# Side-chain swaps in a minibinder against RimP

A methionine lies on a strand of the ribosome maturation factor RimP from Mollicutes, in a site that also takes in neighbouring strands, loops and a helix rich in acidic residues. Our binder, an 80-residue helical miniprotein, meets this surface mainly through its first two helices.

Target sequence: MKNFASIKDEIQKIAESILKEYNLQIYEINNFFDFESDVLQILVEDITEPNKALDFDSIISSNEKLSDALENFPGLSEPYMLEVASAGIEKPIRSKDELVKAVNSYIHVELNQEKNTSSEIEGILLDFDVNKDTFRITYFLKGQKKKVDFKYEQVKFARYAVKF

Starting binder sequence: EDKFDRLFNIVLKRSEALGLSYDAVVRFFARFVLMILGSPKYTDRRQRLVRRGLERVKSAKDKEGLRRVLRDEYDRAMRQ

In silico complex, binder last:
């Protein structure tokens, strides 16, 4: 939708007031074209525990109430599909600040290594040392506990993960 | 209230206003259902729901037929 940038803040205000009733907050608001229609997508997460699997009834009720509220918003004059859905429990970690916030979480990280190789590590992000600018992750390999230190510059890709 | 019916009605309401094809409705429904769970590991379930839904919707003549197809495929996806 052509006017998305100009109305995004108002959409966020409307959505926040409704989502708060369900202990939900906005992770991301997206606009894209798919399956024959403009899509307004509002990705949400639990305020208290952002990685928690969300309650179906809360998401369904949020969709119903938000659909009704946005019908009354004059800034959305063009037809669109509304999607209010979970941000996910395996969310991408897309910045250094987001990785710092992921300390104590189970994550998947792909690190660039020397000699143009990379390694994939899945484990608990133990800490971030501000003085050394270094993250530490611990994981198990064949029953042995391992620790790896890395800098954000080495991170090719990171996401939250679910431990089996 | 039935969770499937609530989900289907959310998608159908805007799909009808937009005049979307039943193929598009199947694709929106499949994405919406599995984004509620919020995990990439459910990609296989979404793909199967889409594949089977698109095939079966060819014989749906109205929204009642569409509802039956999507309910069947929703129930299969949720059992696993």

All structures and all effects of sequence changes are computed predictions, not measurements. Each trial is compared with the baseline, the best design up to that point.

## Trial 1: K13Y

K13Y is predicted to reduce affinity. On binder helix 1, K13 forms salt bridges with the target's D68 and E71. Tyrosine lies against E71 and hydrogen-bonds to it, but has no charge, which probably suits this acidic patch less well. Lysine stays.

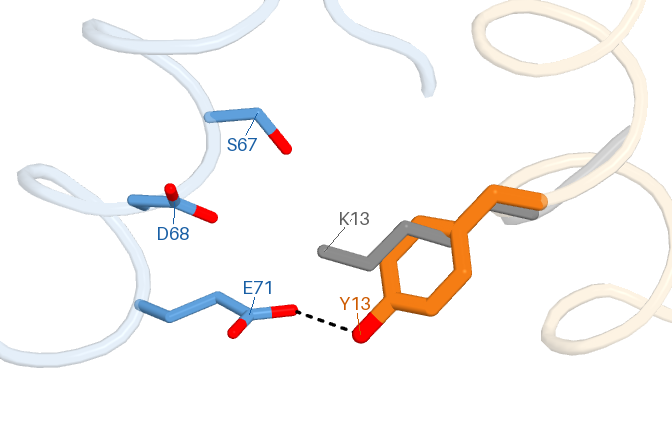
K13Y beside target S67, D68 and E71, with the old side chain gray, the new one orange and target residues blue. Only one of the repeated predictions is pictured each time, with dashes for its possible hydrogen bonds; a bond that most other predictions lack is treated as absent in the text.

## Trial 2: V11F

With V11F, the binder is expected to hold the target far more loosely. V11, on helix 1, only grazes the target's strand methionine, M81. The variant cannot be placed reliably on the target, so crowding by the ring is only a plausible explanation. The swap is dropped.

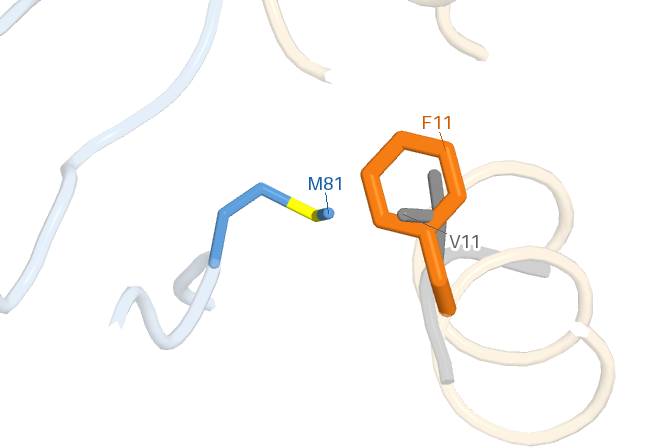
V11F with target M81.

## Trial 3: V11M

In the V11M variant, modelled binding is far weaker than in the baseline. Methionine makes scarcely any contact with target M81, and the binder shifts: its I10 leaves target I60, while its L20 and F28 leave target S37. A longer side chain apparently cannot fit without disturbing the interface, and valine stays.

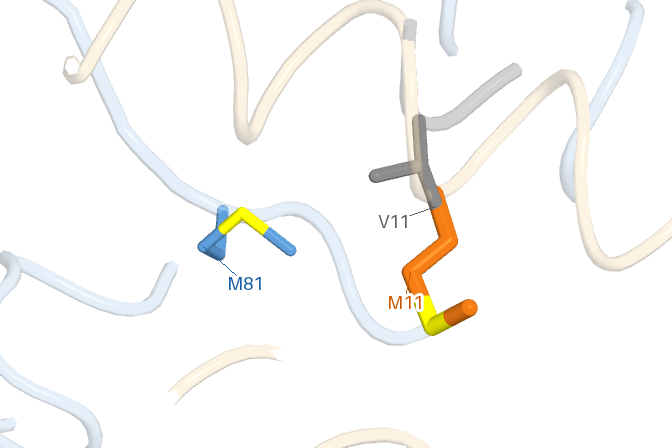
V11M with target M81.

## Trial 4: F28H

F28H makes the design a stronger binder in the prediction. On helix 2, F28 rests against target F35, S37, V39 and M81. Histidine keeps the packing with F35 and M81 and adds hydrogen bonds to S37 and to the backbone of target D34 and F35. A polar ring seems to suit a spot that mixes hydrophobic surface with hydrogen-bonding groups. F28H enters the baseline.

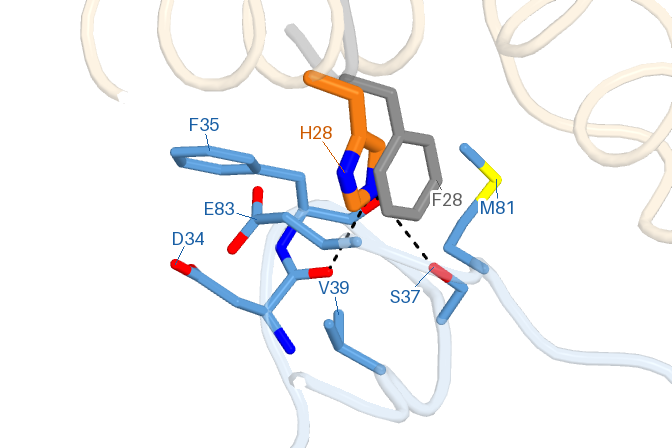
F28H among target D34, F35, S37, V39 and M81.

## Trial 5: F32Q

F32Q is computed to enhance affinity. F32, a turn further along helix 2, touches target N63 and E83. Glutamine remains against E83 and hydrogen-bonds to the backbone of target L82. Satisfying this strand backbone may outweigh the losses elsewhere, where binder L7 leaves target I60 and binder K13 loses its salt bridge to D68. F32Q is carried forward.

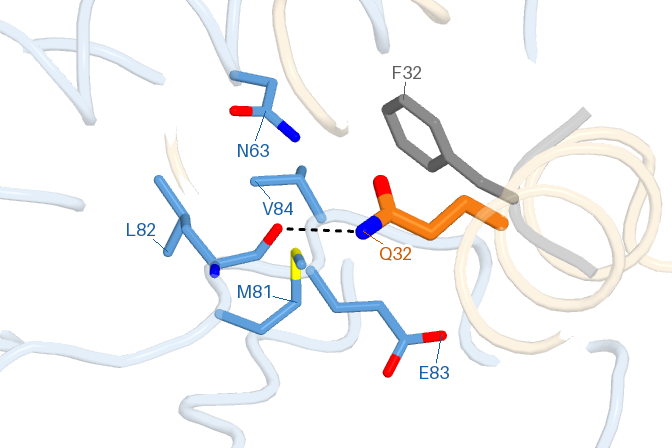
F32Q near target N63, L82 and E83.

## Trial 6: R14A+G38A

With R14A+G38A, the binder is predicted to attach more loosely. On helix 1, alanine retains R14's contact with target M81 but gives up Y80 and a hydrogen bond to S67. In the loop after helix 2, G38 brushes target S86, G88 and I89, whereas A38 has no stable partner. Binder M35 also loses its backbone hydrogen bond to S86. Either swap could be responsible, and neither is kept.

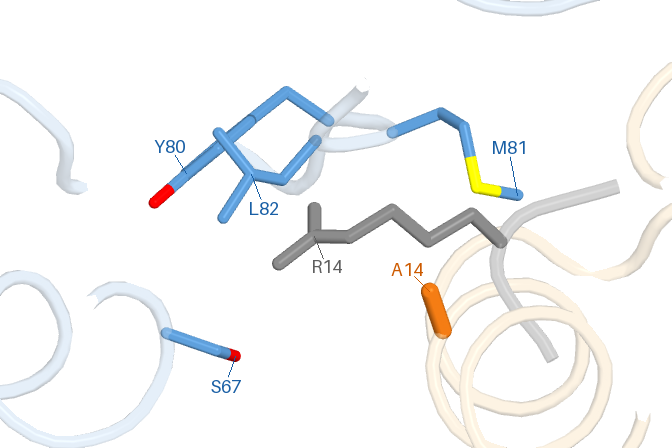
R14A with target S67, Y80, M81 and L82.

## Trial 7: K3N+R14H

In the K3N+R14H variant, computed binding is stronger than in the baseline. Histidine preserves arginine's hydrogen bond to target S67 and its packing with Y80 and M81, then adds contact with L82 and a hydrogen bond to the Y80 backbone. Near the start of helix 1, position 3 trades target F56 for I60, which binder L7 also regains.

The new backbone bond is an attractive explanation, but the trial cannot divide the credit between the swaps. Both join F28H+F32Q in the baseline.

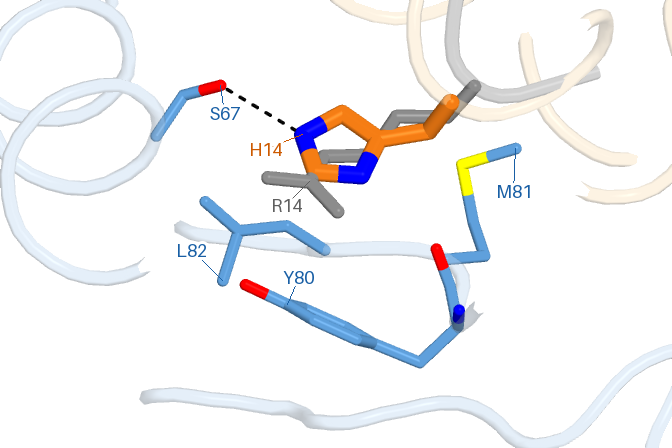
R14H with target S67, Y80, M81 and L82.

## Trial 8: H14I+A17V

H14I+A17V leaves the design a weaker predicted binder. Isoleucine still touches target Y80 and M81, but its side chain cannot replace histidine's hydrogen bonds. Further along helix 1, V17 settles against target P79, which alanine hardly reaches. The added packing may be too little to repay the lost polar contacts, and the pair is dropped.

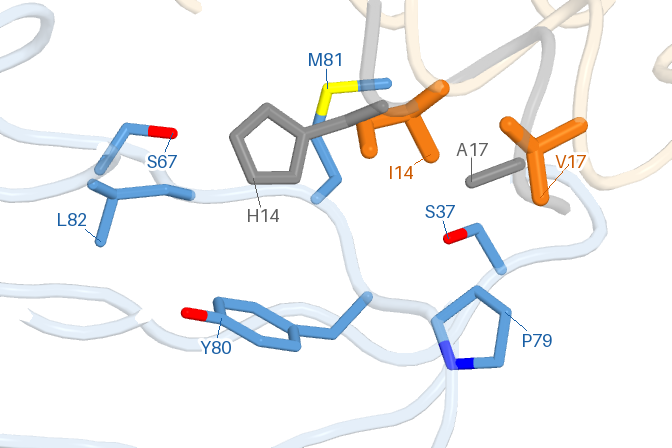
H14I+A17V near target S67, P79, Y80 and M81.

## Trial 9: H14V+Q32Y

The predicted effect of H14V+Q32Y is lower affinity. Valine, like isoleucine, contacts target Y80 and M81 without hydrogen bonding. Y32 exchanges glutamine's bond to the target L82 backbone for bonds to N63 and the V84 backbone. Both positions lose their earlier bonding partners, so the cost cannot be assigned to one. The baseline stands.

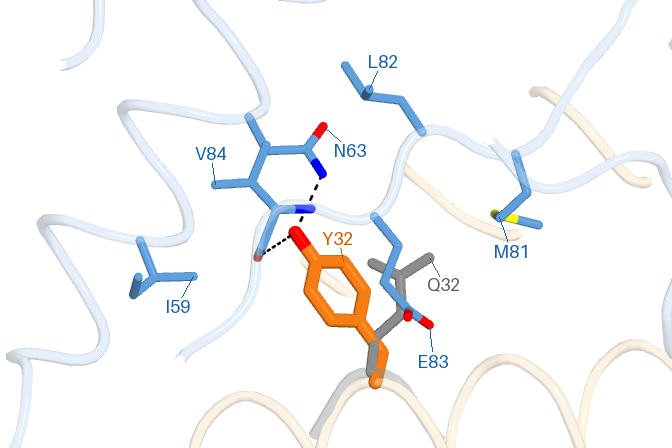
Q32Y near target N63, L82, E83 and V84.

## Trial 10: L20I

With L20I, the binder is expected to hold the target about as tightly as the baseline does. In the loop between helices 1 and 2, either isomer leans on target E36. Binder H28 loses its hydrogen bond to the target D34 backbone without evident cost, a reminder that not every modelled contact is decisive. Leucine is retained.

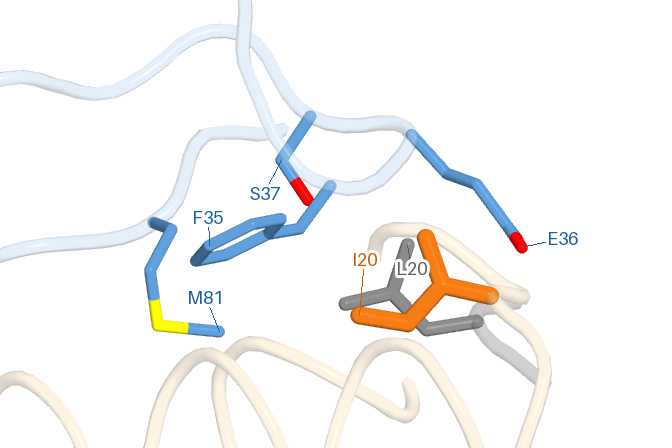
L20I beside target F35, E36, S37 and M81.

## Trial 11: I10Y

In the I10Y variant, predicted binding is far weaker than in the baseline. I10, on helix 1, sits against target N63 and E64. Tyrosine keeps both, reaches L82, and hydrogen-bonds to N63 and the L82 backbone. Meanwhile, binder R6 and L7 lose their packing with target E64 and I60, respectively. The large ring may displace the helix, though the contacts alone do not explain so large a drop. Isoleucine stays.

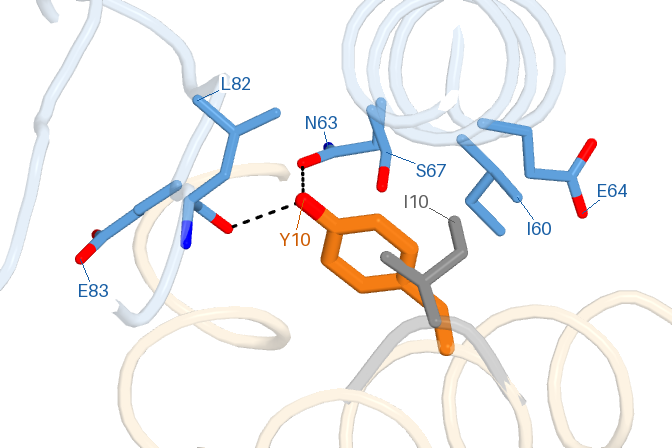
I10Y among target I60, N63, E64 and L82.

## Trial 12: R27M

R27M leaves the binder's computed affinity about the same. On helix 2, arginine and methionine both lie against target F35, and no other contact changes. This suggests that the contact needs no positive charge. The baseline keeps arginine.

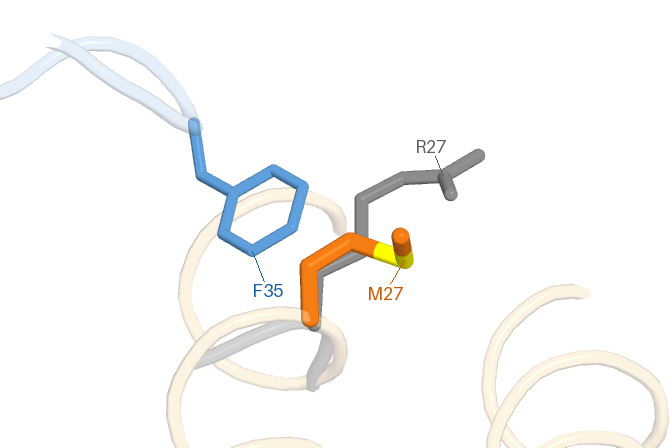
R27M with target F35.

## Trial 13: R27K

R27K is predicted to be roughly neutral for affinity. Lysine also rests on target F35. Arginine, methionine and lysine each offer a flexible chain with nonpolar surface, which may be all this ring requires. The swap is not adopted.

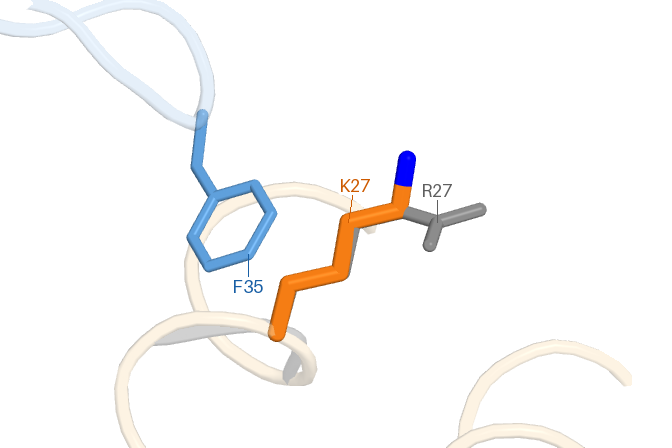
R27K with target F35.

## Trial 14: P40E

With P40E, the modelled hold on the target is much like the baseline's. P40, in the loop after helix 2, only skims target E90, and glutamate finds no lasting contact. The position seems peripheral, and proline remains.

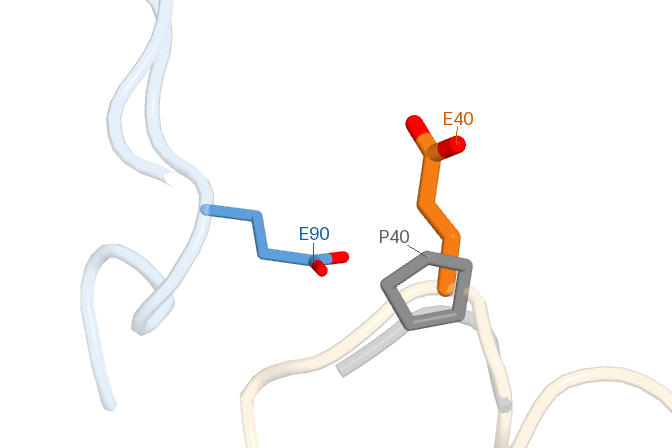
P40E with target E90.

## Trial 15: K13T

In the K13T variant, binding is expected to be weaker than in the baseline. Here K13 hydrogen-bonds to target S67 and pairs with the charges of D68 and E71. The short, neutral threonine engages none of them consistently, and binder H14 loses its packing with target Y80. Together with K13Y, this points to a preference for a long, positive side chain. Lysine is kept.

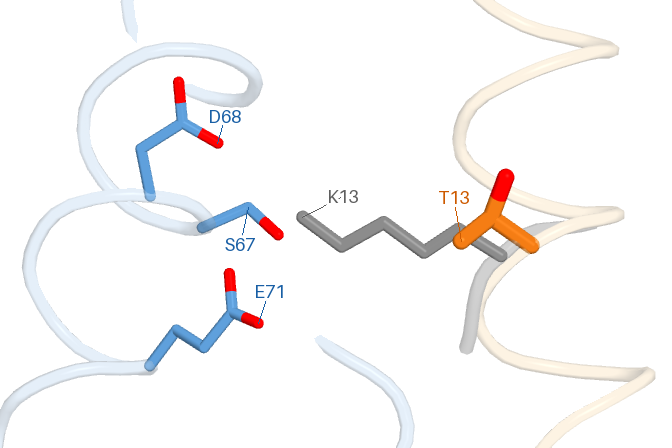
K13T beside target S67, D68 and E71.

## Trial 16: V11Y

V11Y makes the design a much weaker binder in the prediction. Valine now rests against target M81, and tyrosine does too. Tyrosine also hydrogen-bonds to the target L82 backbone, while binder Q32 leaves L82 and E83 for the backbone of V84. Competition with Q32 may contribute, but excess size is the simpler inference, since it also covers phenylalanine and methionine. Valine stays.

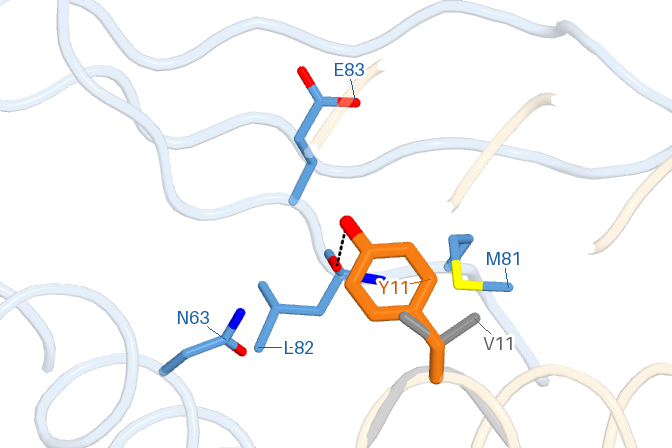
V11Y near target N63, M81, L82 and E83.

## Trial 17: I10V+H14Q

I10V+H14Q is computed to reduce affinity. The smaller V10 hardly reaches target N63 and E64. Q14 touches target M81 and L82 and bonds to the L82 backbone, but lacks histidine's contacts with S67 and Y80. Binder K13 also loses its bonds to target S67 and D68. Either swap may loosen helix 1's grip, and both are dropped.

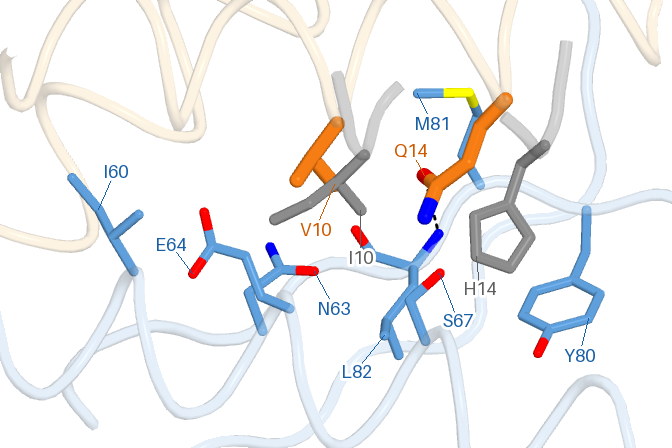
I10V+H14Q among target N63, E64, S67, Y80, M81 and L82.

## Trial 18: L18F+R31F

With L18F+R31F, the binder is predicted to hold the target far more loosely. Near the end of helix 1, L18 contacts target S37, P79, Y80 and M81; phenylalanine gives up M81 and meets D38. On helix 2, F31 keeps R31's contact with target F35 but loses target F32 and the salt bridge to E83. Added bulk at 18 and lost charge at 31 are both plausible causes. Neither swap is kept.

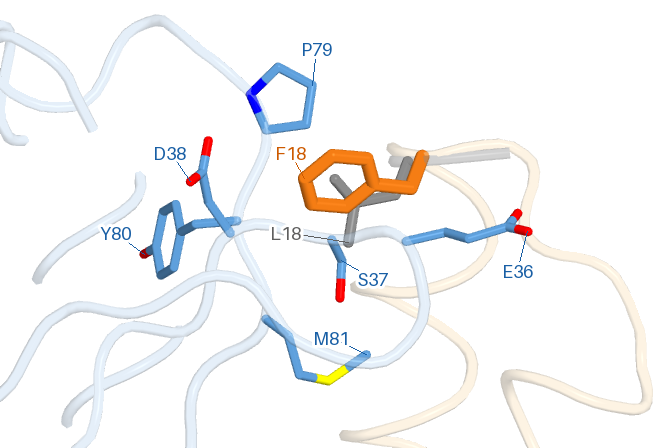
L18F near target S37, D38, P79, Y80 and M81.

## The resulting design

The best design overall is that of trial 7, carrying K3N+R14H+F28H+F32Q. Its interface is modelled with confidence, and its predicted binding is far stronger than that of the starting design.

Final binder sequence: EDNFDRLFNIVLKHSEALGLSYDAVVRHFARQVLMILGSPKYTDRRQRLVRRGLERVKSAKDKEGLRRVLRDEYDRAMRQ

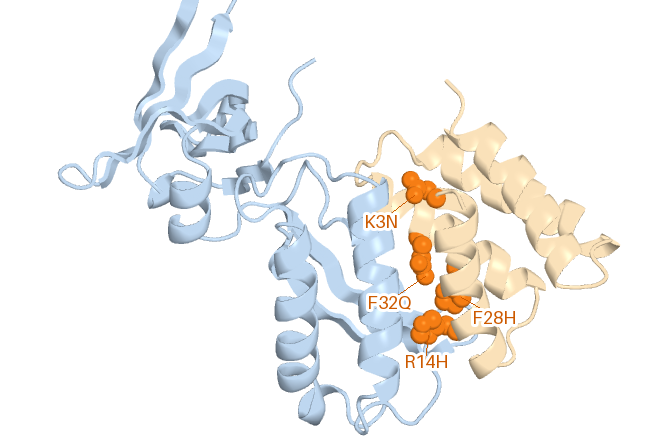
The whole final complex, with the target pale blue, the binder pale orange and the side chains that differ from the start as orange spheres.

## What this target wants from a binder

The predictions favor side chains that both pack around target M81 and hydrogen-bond to the nearby backbone. Binder H28 does this at target D34 and F35, and binder Q32 at target L82, each supported by a single swap. Binder H14 does likewise at target Y80, although position 14 is only ever changed alongside another.

Along the target's acidic helix, the predictions favor lysine at binder position 13, facing D68 and E71, and a medium-sized hydrophobic residue, isoleucine, at 10. The favored design also keeps L18 against target M81, R31 paired with target E83, and backbone hydrogen bonds from M35 and G38 to target S86 and I89. Binder positions 20, 27 and 40 tolerate the swaps tried.

The clearest thing to avoid is added bulk at binder positions 10 and 11, where predicted binding falls steeply even when new hydrogen bonds form. Valine is the preferred residue at 11 among those tried. Variants that remove the charge at 13 or put a nonpolar side chain at 14 are also disfavored.